Mutating a minibinder against sporulation protein YqfC

The target is sporulation protein YqfC from Sulfobacillus thermosulfidooxidans.

Target sequence: MKRGKNLTRVAQWLEIPPEVLVNVPRIEVVGHLQFRVENHRGLQKYGPEHIVLRLAEGYLVVRGKDLVIGWIDRGEILVTGQVHSLVFQEGQR

Starting binder sequence: SEEEEEKREFIANLLKILLQGHRELKAFVKENADDKSKEAKAKKAQMIKSITVLIQAIEKQSDNLDPKALKIIKKAKALAKKAAQ

Co-folded model of the target and the binder:
Amino acid sequence: MKRGKNLTRVAQWLEIPPEVLVNVPRIEVVGHLQFRVENHRGLQKYGPEHIVLRLAEGYLVVRGKDLVIGWIDRGEILVTGQVHSLVFQEGQR
Amino acid sequence: SEEEEEKREFIANLLKILLQGHRELKAFVKENADDKSKEAKAKKAQMIKSITVLIQAIEKQSDNLDPKALKIIKKAKALAKKAAQ
């Protein structure tokens, strides 16, 4: 009984559903100078201090200064400027 | 097709953001017509750049935009050009 409980806990800890990996946004940040997001679902809001990206689940909220989109396409965006924070939020805001 | 629907959604989303950027730049120019500070000029330049990038991204996706989209882009281009002068 104790042996089986420990194995079940380890299996649950290691188990990652494959469908989560397909929909996960990938974010690369270079210091406070730029960030790039892959697998986004569109631009919700864009301003020099505030960018909001839609994700498969929720939003990515970016705060900073002098934020400028370098380029954007359907699944990828590059932003330059002074990045202060990147926060994942649930829907609505 | 599925690819055409995704392209249409992308364009629609960016047009929505472009409309908001157009309204914001228009209001900024009106409310700050007499402000010649370095900060006001920099903010205006940033708003113009934002509009320009959005237009470029939309136009890159399609050569066959509907008349409503073309009107939005034309108005935003005209405002950005005027504001830059």

All structures and binding outcomes here are predictions from modeled interfaces, and none is measured.

Trial 1. The serine 50 to tyrosine variant is predicted to bind about as well as the starting design. Ser50, in the binder's second helix, rests against and hydrogen-bonds to target Tyr46. Tyrosine gives up that bond, spreads over target Tyr46, Gly47, Pro48, Leu67 and Val68, and bonds to the Leu67 backbone. The broader contact brings no net gain, so the starting sequence remains the working design.

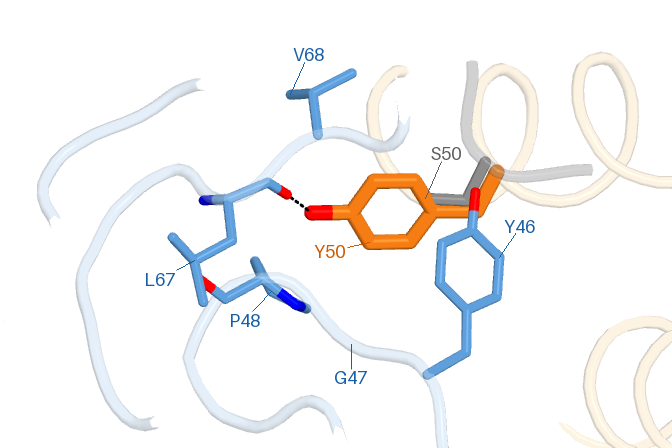
Serine 50 to tyrosine beside target Tyr46, Pro48, Leu67 and Val68, with the old side chain gray, the new one orange and target residues blue. Only one of the repeated predictions is pictured each time, with dashes for its possible hydrogen bonds; only those that persist from model to model count as bonds in the text.

Trial 2. Changing isoleucine 17 to valine leaves predicted affinity essentially as it is. Ile17, in the first helix, lies against target Leu43 and Gln44, while the shorter valine reaches only Leu43. Keeping that hydrophobic contact appears sufficient, but isoleucine stays.

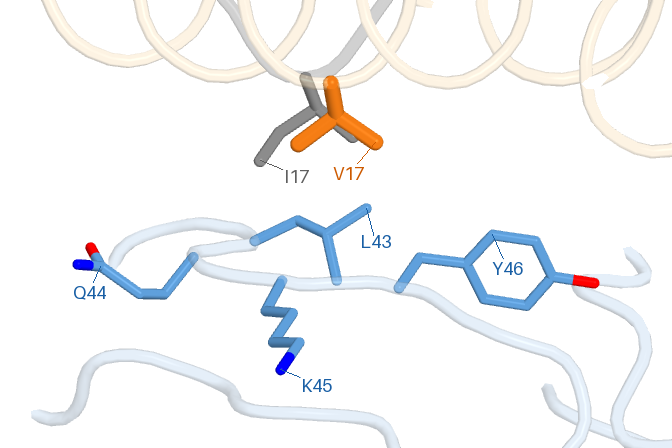
Isoleucine 17 to valine, with target Leu43, Gln44, Lys45 and Tyr46.

Trial 3. With isoleucine 17 changed to aspartate, the design is expected to be an inferior binder. No reliable bound arrangement emerges to show what replaces the contacts with target Leu43 and Gln44. Since valine is tolerated, the likely cost is shedding water from a charged group beside a hydrophobic surface.

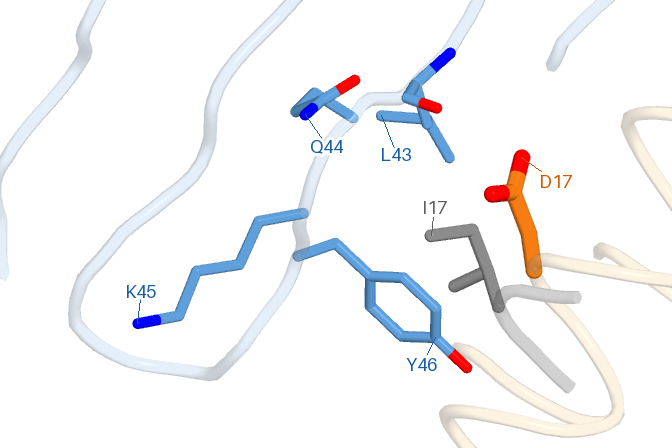
Isoleucine 17 to aspartate, with target Leu43, Gln44, Lys45 and Tyr46.

Trial 4. The asparagine 13 to isoleucine variant binds worse in the prediction. Asn13, in the first helix, only grazes target Gly42 and Leu43, and the variant cannot be placed on the target with confidence. So faint an original contact does not explain the loss.

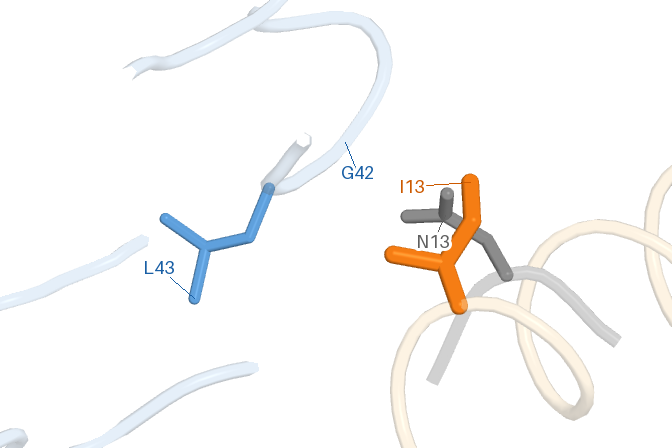
Asparagine 13 to isoleucine, with target Gly42 and Leu43.

Trial 5. Mutating phenylalanine 10 to alanine greatly weakens computed affinity. The ring extends from the first helix across target Ile72, Asp73 and Arg74, at a strand end and the adjoining loop. Without it, the binding mode becomes uncertain, suggesting that the ring is an anchor that a methyl group cannot replace.

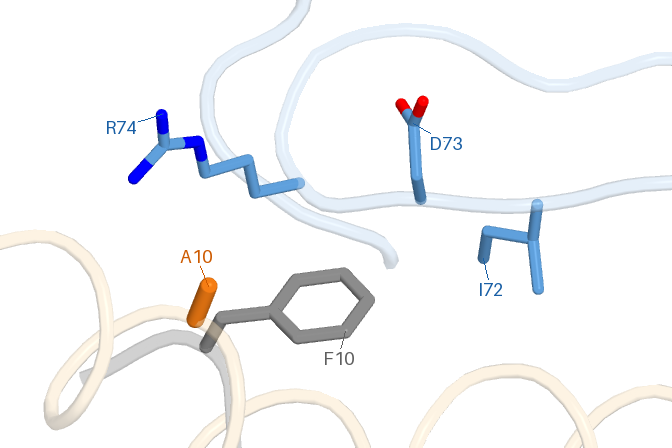
Phenylalanine 10 to alanine, with target Ile72, Asp73 and Arg74.

Trial 6. With leucine 14 changed to glutamate, the design is modeled as a roughly equivalent binder. Leu14, in the first helix, sits against target Leu43 and Ile72, which glutamate merely brushes. New hydrogen bonds, from binder Asn13 to target Arg54 and from binder Ser50 to the backbone of target Ile69, may offset the lost packing. The working design keeps leucine.

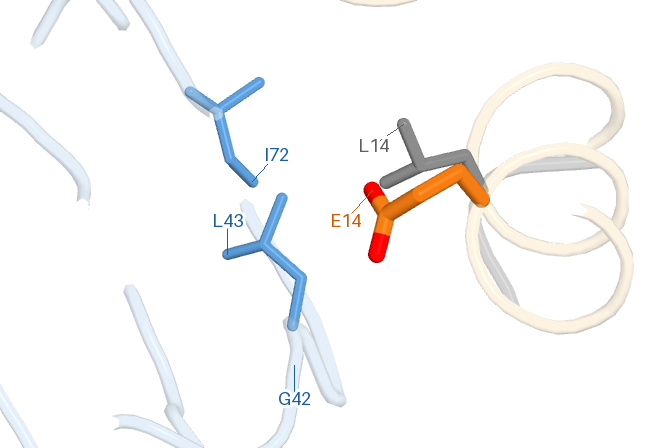
Leucine 14 to glutamate, with target Gly42, Leu43 and Ile72.

Trial 7. The lysine 49 to isoleucine variant is predicted to bind worse. Lys49, in the second helix, lies against target Val68, and isoleucine yields no dependable complex. Lysine's long, flexible chain may supply a nonpolar contact while leaving its charge in water, something a short, branched residue cannot copy.

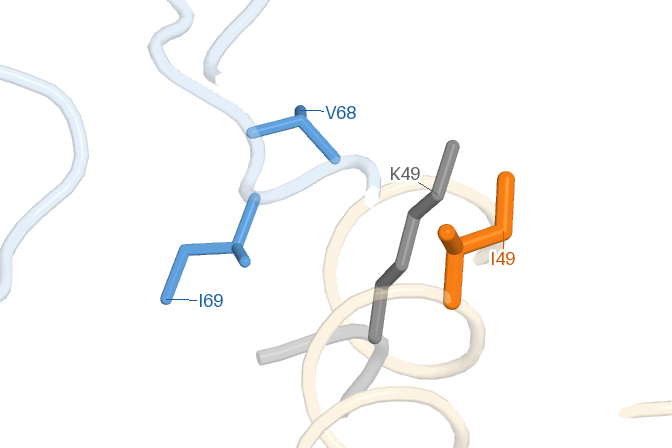
Lysine 49 to isoleucine, with target Val68 and Ile69.

Trial 8. Replacing leucine 14 with aspartate lowers predicted affinity. Leucine's contacts with target Leu43 and Ile72 give way to an uncertain binding mode. Charge alone is an unlikely cause, because glutamate is tolerated. Aspartate holds its charge closer to the backbone and suits helices less well, and either could matter.

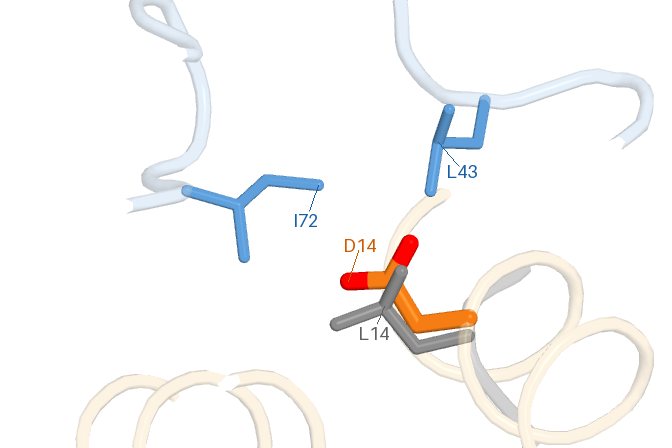
Leucine 14 to aspartate, with target Leu43 and Ile72.

Trial 9. With valine in place of lysine 49, the design is expected to be a poorer binder. As with isoleucine, no trustworthy placement replaces the one that sets lysine against target Val68. Both substitutes are uncharged and branch next to the backbone, so lost reach, lost charge and poorer helix formation cannot be told apart.

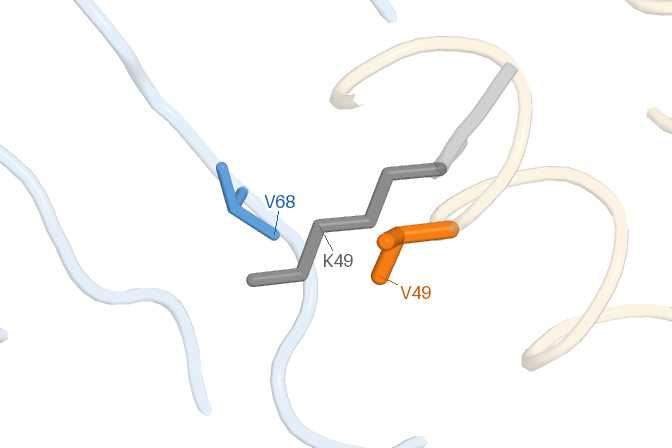
Lysine 49 to valine, with target Val68.

Trial 10. The leucine 54 to tyrosine variant has about the same modeled affinity. Leu54, in the second helix, touches target Tyr46, whereas tyrosine settles against target Ile69. Binder Val53 and Ala57 gain contact with target Gly70 and Ile72, respectively, but the hydrogen bond from binder Gln46 to target Asp66 disappears. The exchange seems even, and leucine stays.

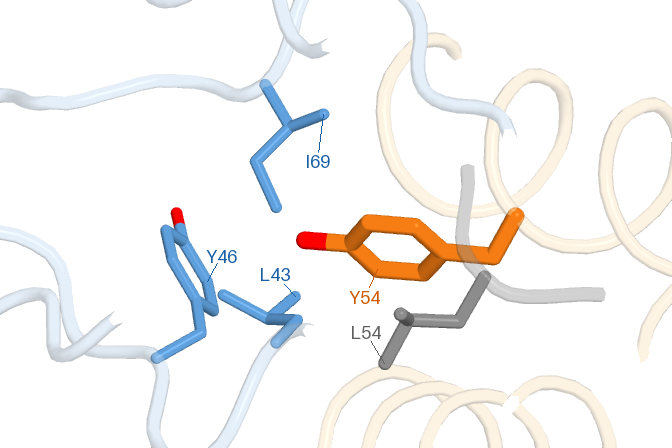
Leucine 54 to tyrosine, with target Leu43, Tyr46 and Ile69.

Trial 11. Changing glutamate 3 to valine makes little difference to predicted affinity. Near the start of the first helix, Glu3 forms a salt bridge and a backbone hydrogen bond with target Arg74, which valine scarcely reaches. Binder Gln61 now hydrogen-bonds to that arginine, perhaps compensating. The working design is unchanged.

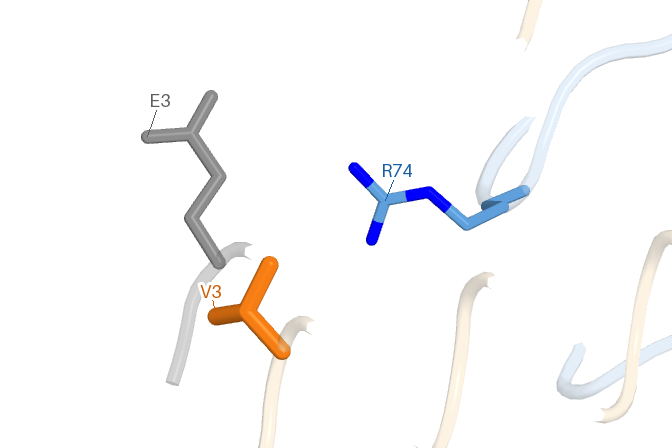
Glutamate 3 to valine, with target Arg74.

Trial 12. With glycine 21 changed to leucine, the design is predicted to be a far superior binder. Gly21, in the first helix, makes no lasting target contact. Leucine reaches the ring of target Tyr46, taking over from binder Leu54, while binder Gln61 bonds to target Arg74. Covering the aromatic surface probably drives the gain, and replacing glycine may also steady the helix. This variant becomes the working design.

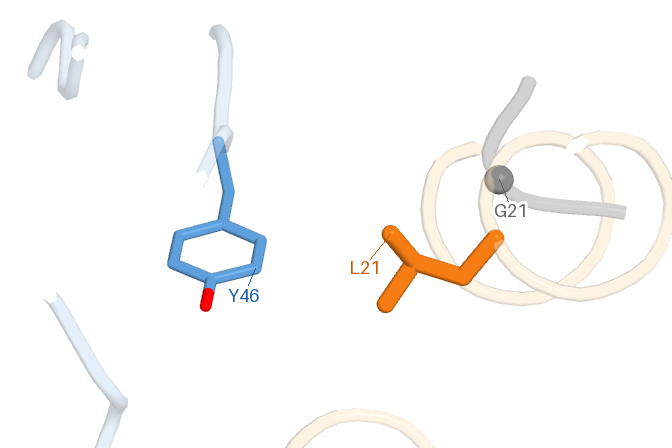
Glycine 21 to leucine, with target Tyr46.

Trial 13. The leucine 54 to valine variant is computed to bind worse than the new working design. Both residues only skim target Ile69, so their direct contacts do not explain the result. Binder Leu14 loses contact with target Ile72, hinting that the bulk of leucine, or of the tyrosine tolerated earlier, supports nearby packing.

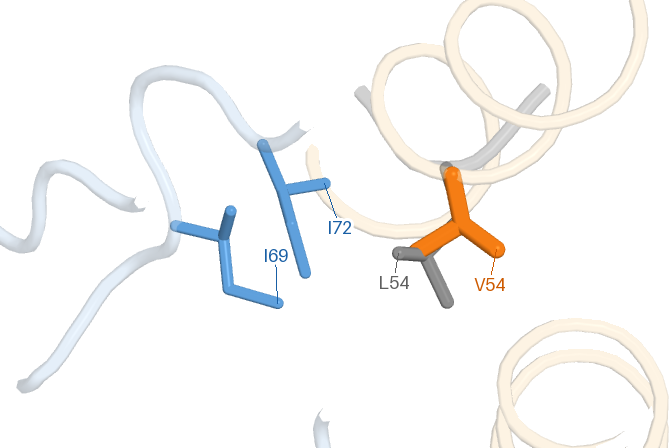
Leucine 54 to valine, with target Ile69 and Ile72.

Trial 14. Mutating phenylalanine 10 to leucine sharply weakens predicted affinity. Leucine keeps contact with target Arg74 but not with Ile72 or Asp73. The arginine also loses its salt bridge to binder Glu3 and its hydrogen bond to binder Gln61. Hydrophobicity alone seems insufficient here, and the broad, flat ring may help position Arg74 for its polar partners.

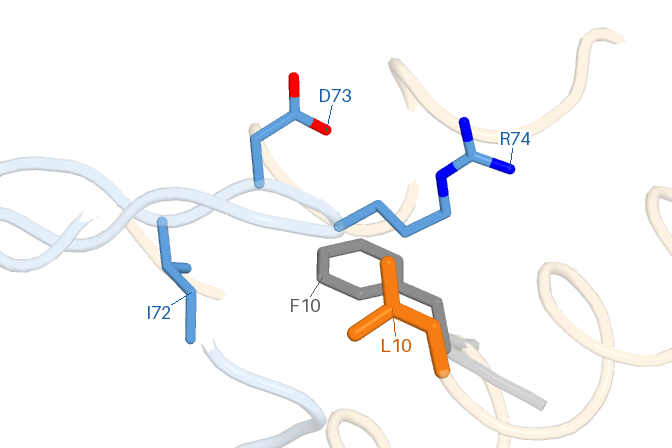
Phenylalanine 10 to leucine, with target Ile72, Asp73 and Arg74.

Trial 15. With serine 50 changed to threonine, the design is expected to be a superior binder. Threonine lacks serine's hydrogen bond to target Tyr46 but nestles against both Tyr46 and Ile69, and binder Ile17 now also meets Tyr46. One added methyl group plausibly fills this space more snugly than the large tyrosine tried in the starting design. Thr50 joins Leu21 in the working design.

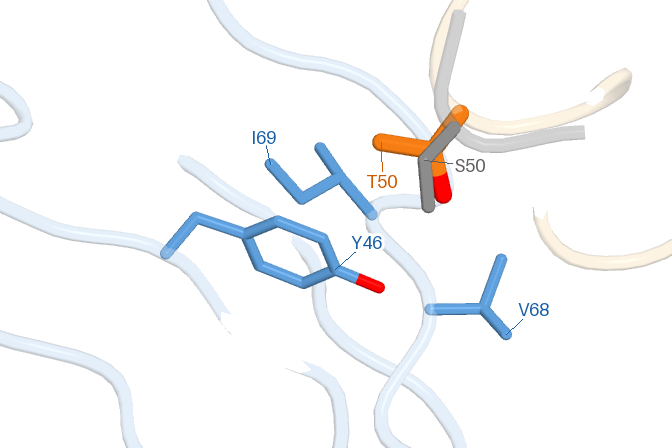
Serine 50 to threonine, with target Tyr46, Val68 and Ile69.

Trial 16. The glutamine 46 to arginine variant is predicted to bind better. In the working design, binder Gln46 extends from the second helix to target Val68. Arginine keeps that contact and adds packing and a salt bridge with target Asp66, in the neighboring loop. Binder Thr50 also gains a hydrogen bond to the backbone of target Ile69. A long chain with a positive tip appears to suit this pairing of nonpolar and acidic residues, and Arg46 is carried forward.

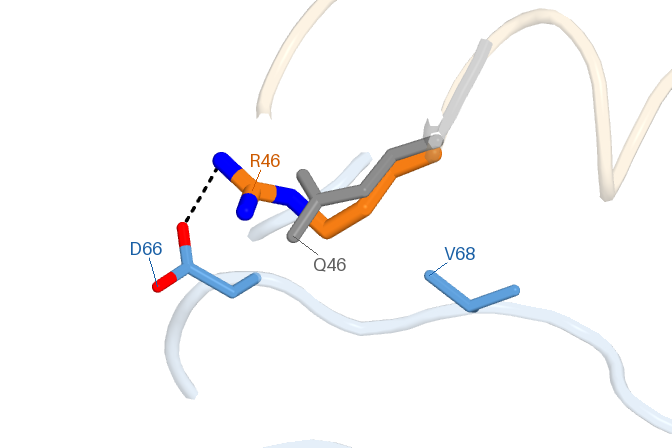
Glutamine 46 to arginine, with target Asp66 and Val68.

Trial 17. Changing phenylalanine 10 to alanine, now in the updated working design, weakens computed affinity. Alanine leaves target Ile72, Asp73 and Arg74 and only brushes Arg41. Binder Glu3 and Gln61 lose their bonds to target Arg74, and binder Leu14 parts from target Ile72. The penalty is smaller than in trial 5, possibly because the adopted mutations help hold the complex together, but phenylalanine stays.

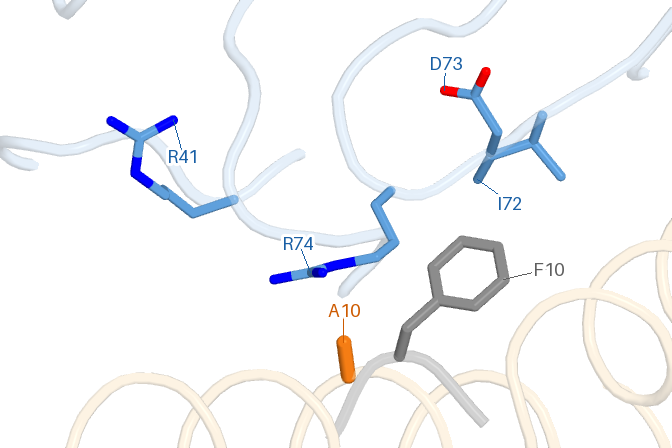
Phenylalanine 10 to alanine, with target Arg41, Ile72, Asp73 and Arg74.

The best design overall is that of trial 16, combining glycine 21 to leucine, serine 50 to threonine and glutamine 46 to arginine. It is predicted to bind far better than the starting design, with a confidently modeled interface.

Final binder sequence: SEEEEEKREFIANLLKILLQLHRELKAFVKENADDKSKEAKAKKARMIKTITVLIQAIEKQSDNLDPKALKIIKKAKALAKKAAQ

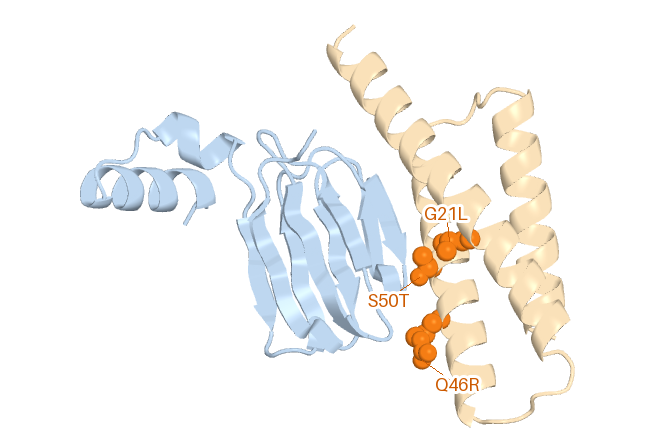
The whole final complex, with the target pale blue, the binder pale orange and side chains that differ from the start as orange spheres.

The predictions favor a binder whose two helices cover target Leu43, Tyr46 and the stretch from Asp66 to Arg74. Binder position 10 calls for phenylalanine across target Ile72, Asp73 and Arg74. Around target Tyr46, the favored binder residues are leucine at 21, a nonpolar side chain at 17 that also meets target Leu43, and a compact threonine at 50 that also meets target Ile69. Long, positive side chains suit binder positions 46 and 49, both lying against target Val68, with arginine at 46 pairing with target Asp66. Binder Val53 and Ala57 complete the packing along target Ile69 to Ile72.

The predictions argue against alanine or leucine at binder position 10, isoleucine at 13, aspartate at 14 or 17, isoleucine or valine at 49, and valine at 54. Added bulk or hydrophobicity is no general remedy, and it appears most useful where it fits a particular surface, such as the ring of target Tyr46.